# Shaping a nanobody against a MafI family immunity protein

The target's only tryptophan sits on a helical surface crowded with aspartates and glutamates, with hydrophobic side chains between them. This was the site on a MafI family immunity protein from Actinomycetes where a 119-residue nanobody was modelled. Every structure and every effect on binding came from computational prediction, with nothing measured.

Target sequence: MGEEVDFRQAQADILALLNESPITSGDVRADVRELVQVGELGLAFDTLCSWIFEDSLAISRHFYERLKVLGDELEEKAAVNRLDELIVE

Starting nanobody: QVQLVESGGGLVQPGGSLRLSCAASGFTLRFYELYWVRQAPGKGPEWLSHMSRYKGITKYTDSVKGRFTISRDNAKNTLYLQMNSLKPDDTAVYYCVAGYFFSRKFVYWGQGTQVTVSS

A model of the two together, with the target as the first chain:
């Protein structure tokens, strides 16, 4: 049995990151949830990361590392590349 | 059925204008970064314009800046390209593209619409 991306765990991980994120836009949060609901996990993750970047939202190193881990698992590494610029502390 | 369908191409004289439309069906356009790309005969693709999905930030290649305007109407699930001051060098097949932000995954491509600028 090889290691596989657990679809349900990835859904939960994206939603957890969204809930803990500095995103305050109701529209963006609703879009991420909708994308997770319909199984568009790559797009949901990209949406989460791109909004954090475009709105220049500060994130902790711990939050960033969780993004990196999930980005690797979803094959969305590029979505996280410049978010290290937003780490505070 | 998931697709992007361009329309509005045709033959136009130099100095003229055209408005291209790109209708999405089977998916919601507002979730995507949007692009216009053209390909002239014997040339590689030229990425003309980009519109960000949330803040509506637009970028243009130098060859079309000031003449072309990208826009979207999320209620109609449609992307547009307004093309003014057309030149013979603008002759190409024009494609709309929907994709991801940083990963540059270009997920959906239209079939293309021909624009011919000629006297």
């Amino acid at each position: 049995m090889g290691e596989e991306v657990d679809f349900r765990q990835a859904q939960a991980d994206i939603l957890a990151l969204l809930n803990e994120s500095p995103i305050t836009s109701g529209d963006v949060r609703a879009d991420v949830r909708e994308l997770v609901q319909v199984g568009e996990l790559g797009l949901a993750f990209d949406t989460l990361c791109s909004w954090i970047f475009e709105d220049s939202l500060a994130i902790s190193r711990h939050f960033y590392e969780r993004l990196k881990v999930l980005g690797d698992e979803l094959e969305e590494k590029a979505a996280v590349n410049r978010l290290d610029e937003l780490i505070v502390e | 059925q998931v697709q992007l369908v361009e329309s509005g191409g045709g033959l136009v004289q130099p100095g003229g204008s055209l408005r291209l439309s790109c209708a999405a069906s089977g998916f919601t356009l507002r979730f995507y970064e949007l692009y216009w790309v053209r390909q002239a005969p014997g040339k590689g693709p030229e990425w003309l314009s980009h519109m960000s999905r949330y803040k509506g930030i637009t970028k243009y290649t130098d060859s079309v800046k000031g003449r072309f305007t990208i826009s979207r109407d999320n209620a109609k699930n449609t992307l547009y390209l307004q093309m003014n001051s057309l030149k013979p060098d603008d002759t190409a097949v024009y494609y709309c593209v929907a994709g991801y932000f940083f990963s540059r995954k270009f997920v959906y491509w239209g079939q293309g619409t021909q624009v011919t600028v000629s006297s």

Numbering runs sequentially along each chain, without an antibody scheme. Each design was built on, and compared with, the best design so far.

## The CDR3 and CDR2 contacts

The first design swapped Y100→F in CDR3, and predicted binding was reduced. The tyrosine had lain against target G42, L43, D46 and E76 and hydrogen-bonded to the L43 backbone. Phenylalanine, lacking the hydroxyl, kept only the packing with L43 and D46. Binder K55 and F101 also lost hydrogen bonds, so the cost may have been spread across the interface.

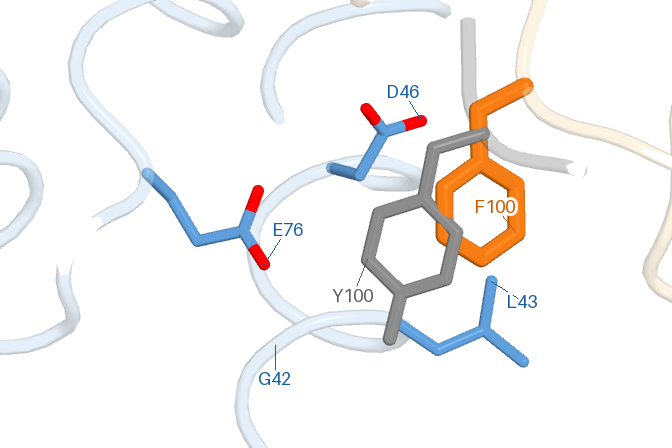
Y100→F near target G42, L43, D46 and E76, with the old side chain gray, the new one orange and target residues blue. In every panel, a dashed line is a polar contact in that particular model; the discussion ignores those that don't recur across predictions.

With K55→R in CDR2, predicted binding was essentially unchanged. Arginine still touched target W51 and formed the salt bridge to D55, though it gave up lysine's contacts with E54. Either positive side chain appeared to serve.

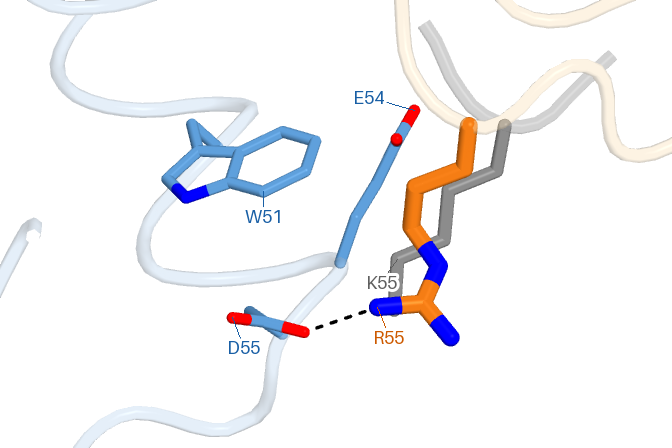
K55→R beside target W51, E54 and D55.

## CDR1 and its neighbors in CDR3

F31→R was computed to be strongly unfavorable. The binder's phenylalanine had rested on target D31, E34 and L35, and the variant could not be placed reliably. Despite the nearby acids, a positive charge seemed a poor substitute for a broad nonpolar ring.

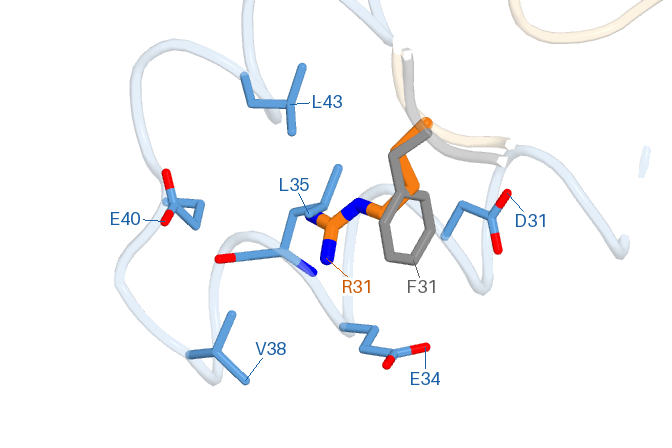
F31→R overlaid on the earlier pose, near target D31, E34 and L35.

Together, R30→L, E33→Y and Y100→R were predicted to destabilize the complex greatly. They removed R30's salt bridges to target D31 and E34, the tyrosine at 100, and a possible repulsion between binder E33 and target E54. No trustworthy pose emerged, and no single swap could be blamed.

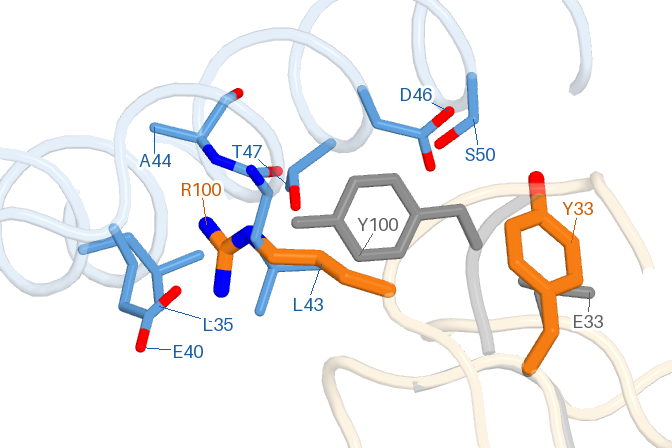
Y100→R and E33→Y overlaid on the earlier pose, with target L43, D46, T47 and S50.

F102→N left predicted binding about where it was. The ring had packed against target F53 and A79, whereas asparagine touched A79 and hydrogen-bonded to its backbone. That bond may have offset the lost F53 contact and a loosening of binder Y100.

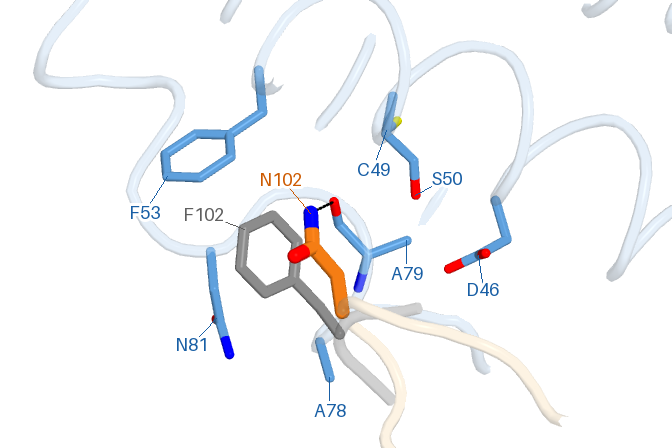
F102→N among target C49, S50, F53 and A79.

Y100→V was computed to be neutral. Valine touched only target D46, and the backbone hydrogen bond from binder F101 to D46 disappeared. Tyrosine's wider reach was apparently dispensable, and the contacts did not explain why valine fared better than phenylalanine.

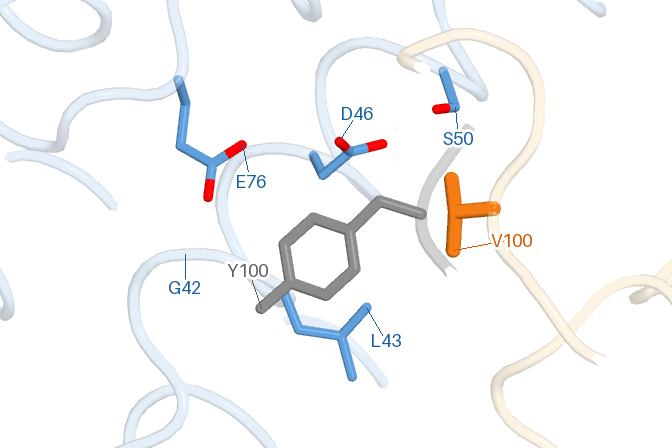
Y100→V near target G42, L43, D46 and E76.

The F31→V design was inferior by the score. Its pose was too uncertain to interpret, but a short branched side chain probably could not cover target D31, E34 and L35 as the ring had.

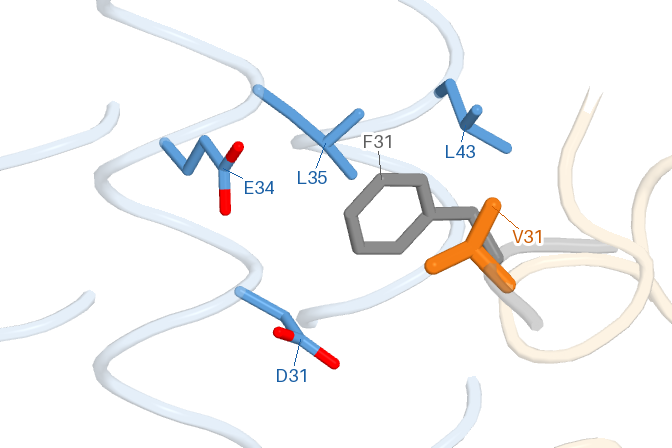
F31→V facing target D31, E34 and L35.

## Around target F53 and E54

Combining E33→Y, S52→Q and F102→I made no real difference to predicted binding. Y33 replaced a like-charge encounter with a hydrogen bond to target E54, and Q52 packed there too. Isoleucine added target C49 and S50 to the contacts at 102, while binder S103 engaged D46. Losses may have cancelled these gains, since binder R53 gave up its salt bridge to D46 and K55 let go of E54.

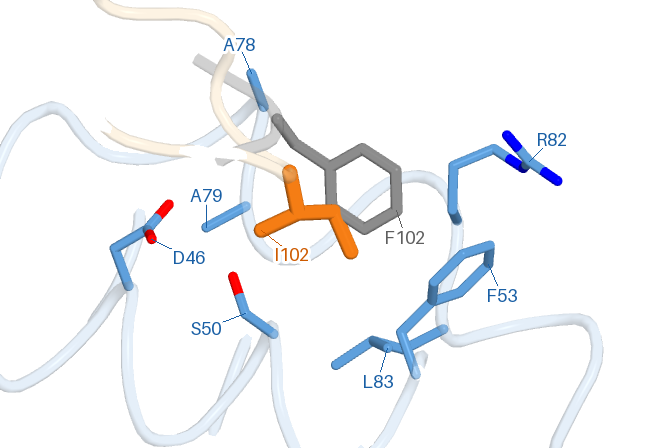
F102→I with target D46, S50, F53 and A79.

E33→I, F101→L and F102→Y were jointly computed to be unfavorable. Binder F101 had covered target S50 and F53, with F102 alongside, so both CDR3 rings on this patch changed at once. The model found no dependable arrangement, leaving the cause open.

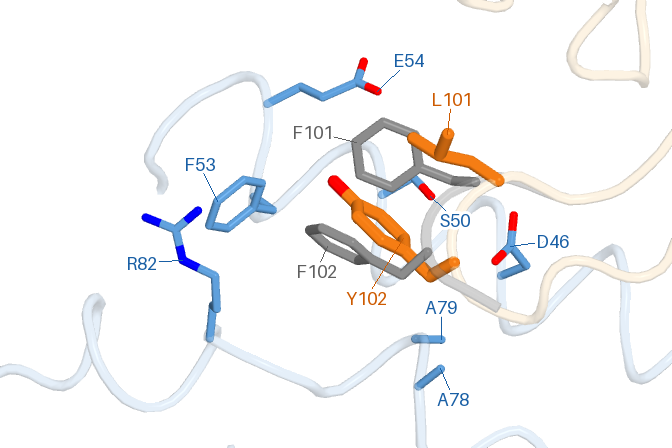
F102→Y and F101→L near target D46, S50, F53 and A79.

Predicted binding fell sharply with R30→L, F101→I and F102→Y, and again the placement was uncertain. This design gave up both the CDR1 salt bridges and the F101 ring. It shared F102→Y with the previous design, but that swap was never tested alone.

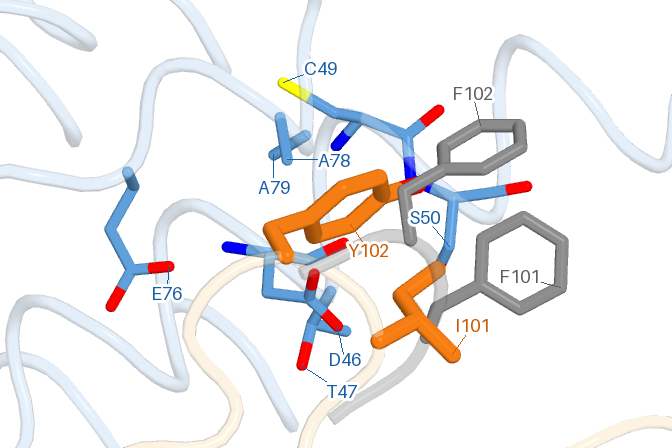
F102→Y and F101→I overlaid on the earlier pose, near target D46, C49, S50 and A79.

F102→L was predicted to stabilize the complex, and it became the best design so far. Leucine kept target F53 and A79, added C49 and S50, and hydrogen-bonded through its backbone to D46. Binder S103 also bonded to D46 through both backbone and side chain. In this setting, the smaller side chain probably let the loop settle against the aspartate.

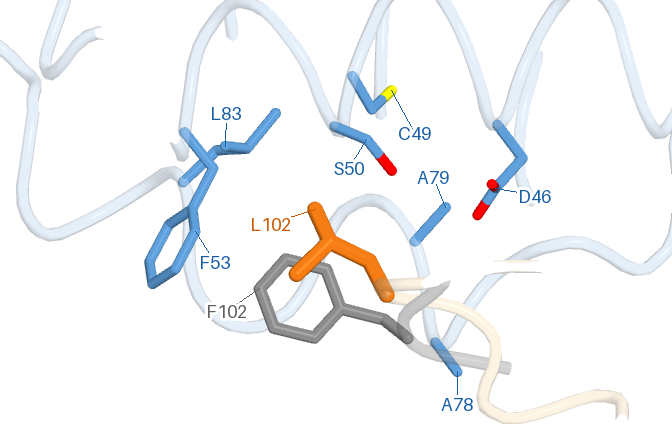
F102→L among target D46, C49, S50, F53 and A79.

## The CDR3 flanks and CDR2

On the L102 background, F106→Y left predicted binding unchanged. Neither ring made lasting contact with the target, so the added hydroxyl had no steady partner there.

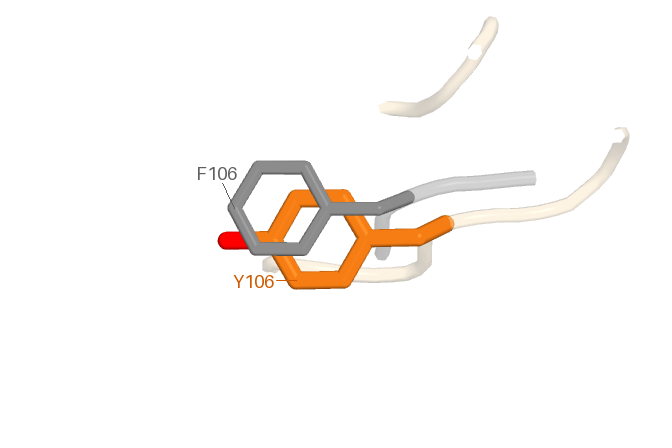
F106→Y, with no target residue close enough to be drawn.

S52→K improved predicted binding and was carried forward with L102. Serine had only grazed target E54, while lysine lay along it and formed a salt bridge. Length and positive charge both appeared to suit this glutamate, which also had the binder's acidic E33 nearby.

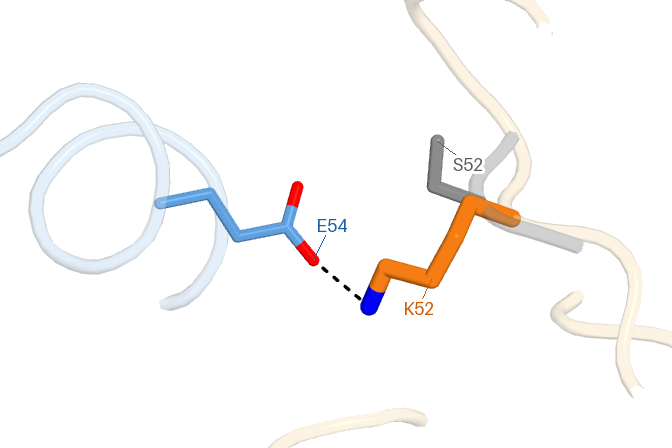
S52→K beside target E54.

Y100→M scored about level with the best design so far. Methionine retained packing on target L43 and D46 but lost G42, E76 and the bond to the L43 backbone, and binder F101 shed some contacts. As with valine, predicted binding held up without the tyrosine.

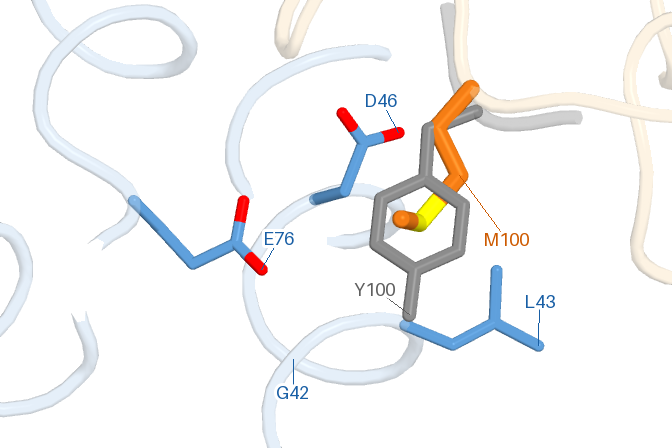
Y100→M near target G42, L43, D46 and E76.

The reverse swap L102→F was predicted to destabilize the complex, so leucine stayed. Phenylalanine touched target S50, F53 and A79 but lost C49 and the backbone bond to D46. This supported the idea that the loop's seating mattered more than bulk.

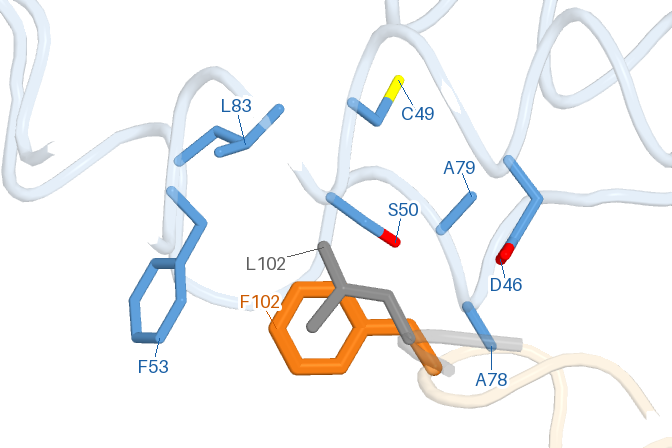
L102→F among target D46, C49, S50, F53 and A79.

## The loop over target D46

The combination F31→Y, Y100→K and S103→E was far inferior by the score. Y31 hydrogen-bonded to target E34 and K100 formed a salt bridge with E76. However, E103 lost serine's bonds to D46 and E76 and merely touched A78, while binder L102 lost its hold on D46 and C49. A carboxylate among target acids was a plausible culprit, though it was not isolated.

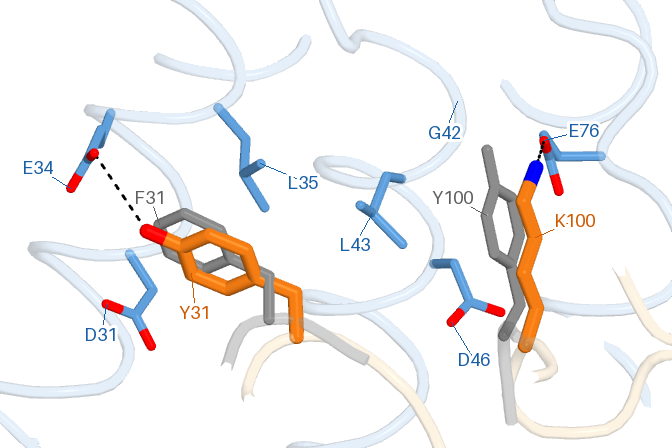
F31→Y and Y100→K with target D31, E34, L35, D46 and E76.

Y100→G, L102→F and F106→Y together were computed to be favorable, and all were kept. Glycine only brushed target L43 and D46, but Y106 now packed on G42 and L43 and hydrogen-bonded to the G42 backbone. F102 kept the backbone bond to D46 and traded C49 for A78. Binder K105 gained a bond to the L74 backbone, while S103 lost its side-chain bond to D46.

Alone, F106→Y had been neutral and L102→F unfavorable. Removing the side chain at 100 may have made room for Y106 and let the loop accommodate phenylalanine, but glycine was never tried by itself.

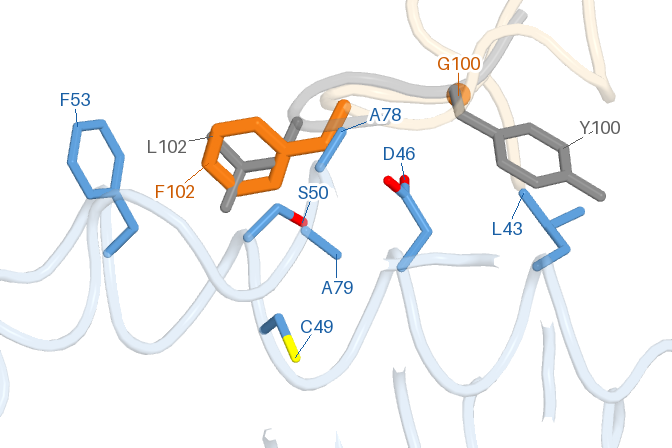
L102→F and Y100→G with target L43, D46, S50, F53, A78 and A79.

## What the target wants

That last design was the best overall, differing from the start by S52→K, Y100→G and F106→Y. Its predicted binding was far better than the starting nanobody's, with moderate confidence in the modelled interface.

Final nanobody: QVQLVESGGGLVQPGGSLRLSCAASGFTLRFYELYWVRQAPGKGPEWLSHMKRYKGITKYTDSVKGRFTISRDNAKNTLYLQMNSLKPDDTAVYYCVAGGFFSRKYVYWGQGTQVTVSS

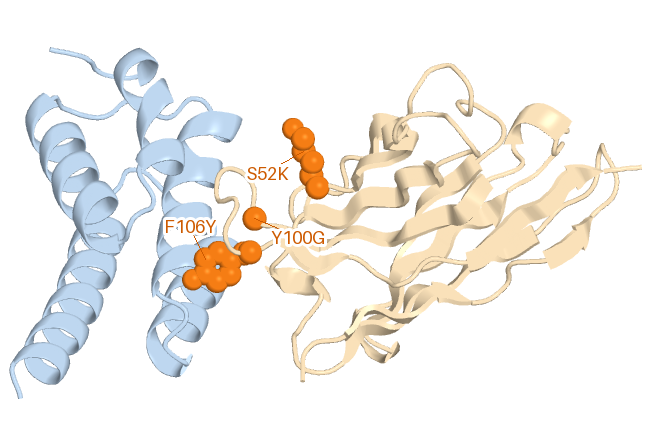
The final complex, with the target pale blue, the binder pale orange and side chains that differ from the start as orange spheres.

The predictions favored positive side chains placed to meet particular target acids: R30 at D31 and E34, K52 at E54, R53 at D46, lysine or arginine at 55 for D55, and K105 at E75 and E76. Of these, only K52 was shown to help by a single swap. They also favored phenylalanine at 31 against target L35, and the final model retained binder Y54 against W51 and F101 against F53.

In CDR3, the favored arrangement had the backbone of binder residues 101 to 103 hydrogen-bonded to target D46, with a hydrophobic side chain at 102. Leucine was preferred there alongside Y100, while phenylalanine worked with G100 and Y106, which left Y106 covering target G42 and L43.

The predictions argued against arginine or valine at 31 and phenylalanine at 100. More tentatively, because these came only in combinations, they discouraged losing R30, replacing F101, tyrosine at 102 and an acid at 103.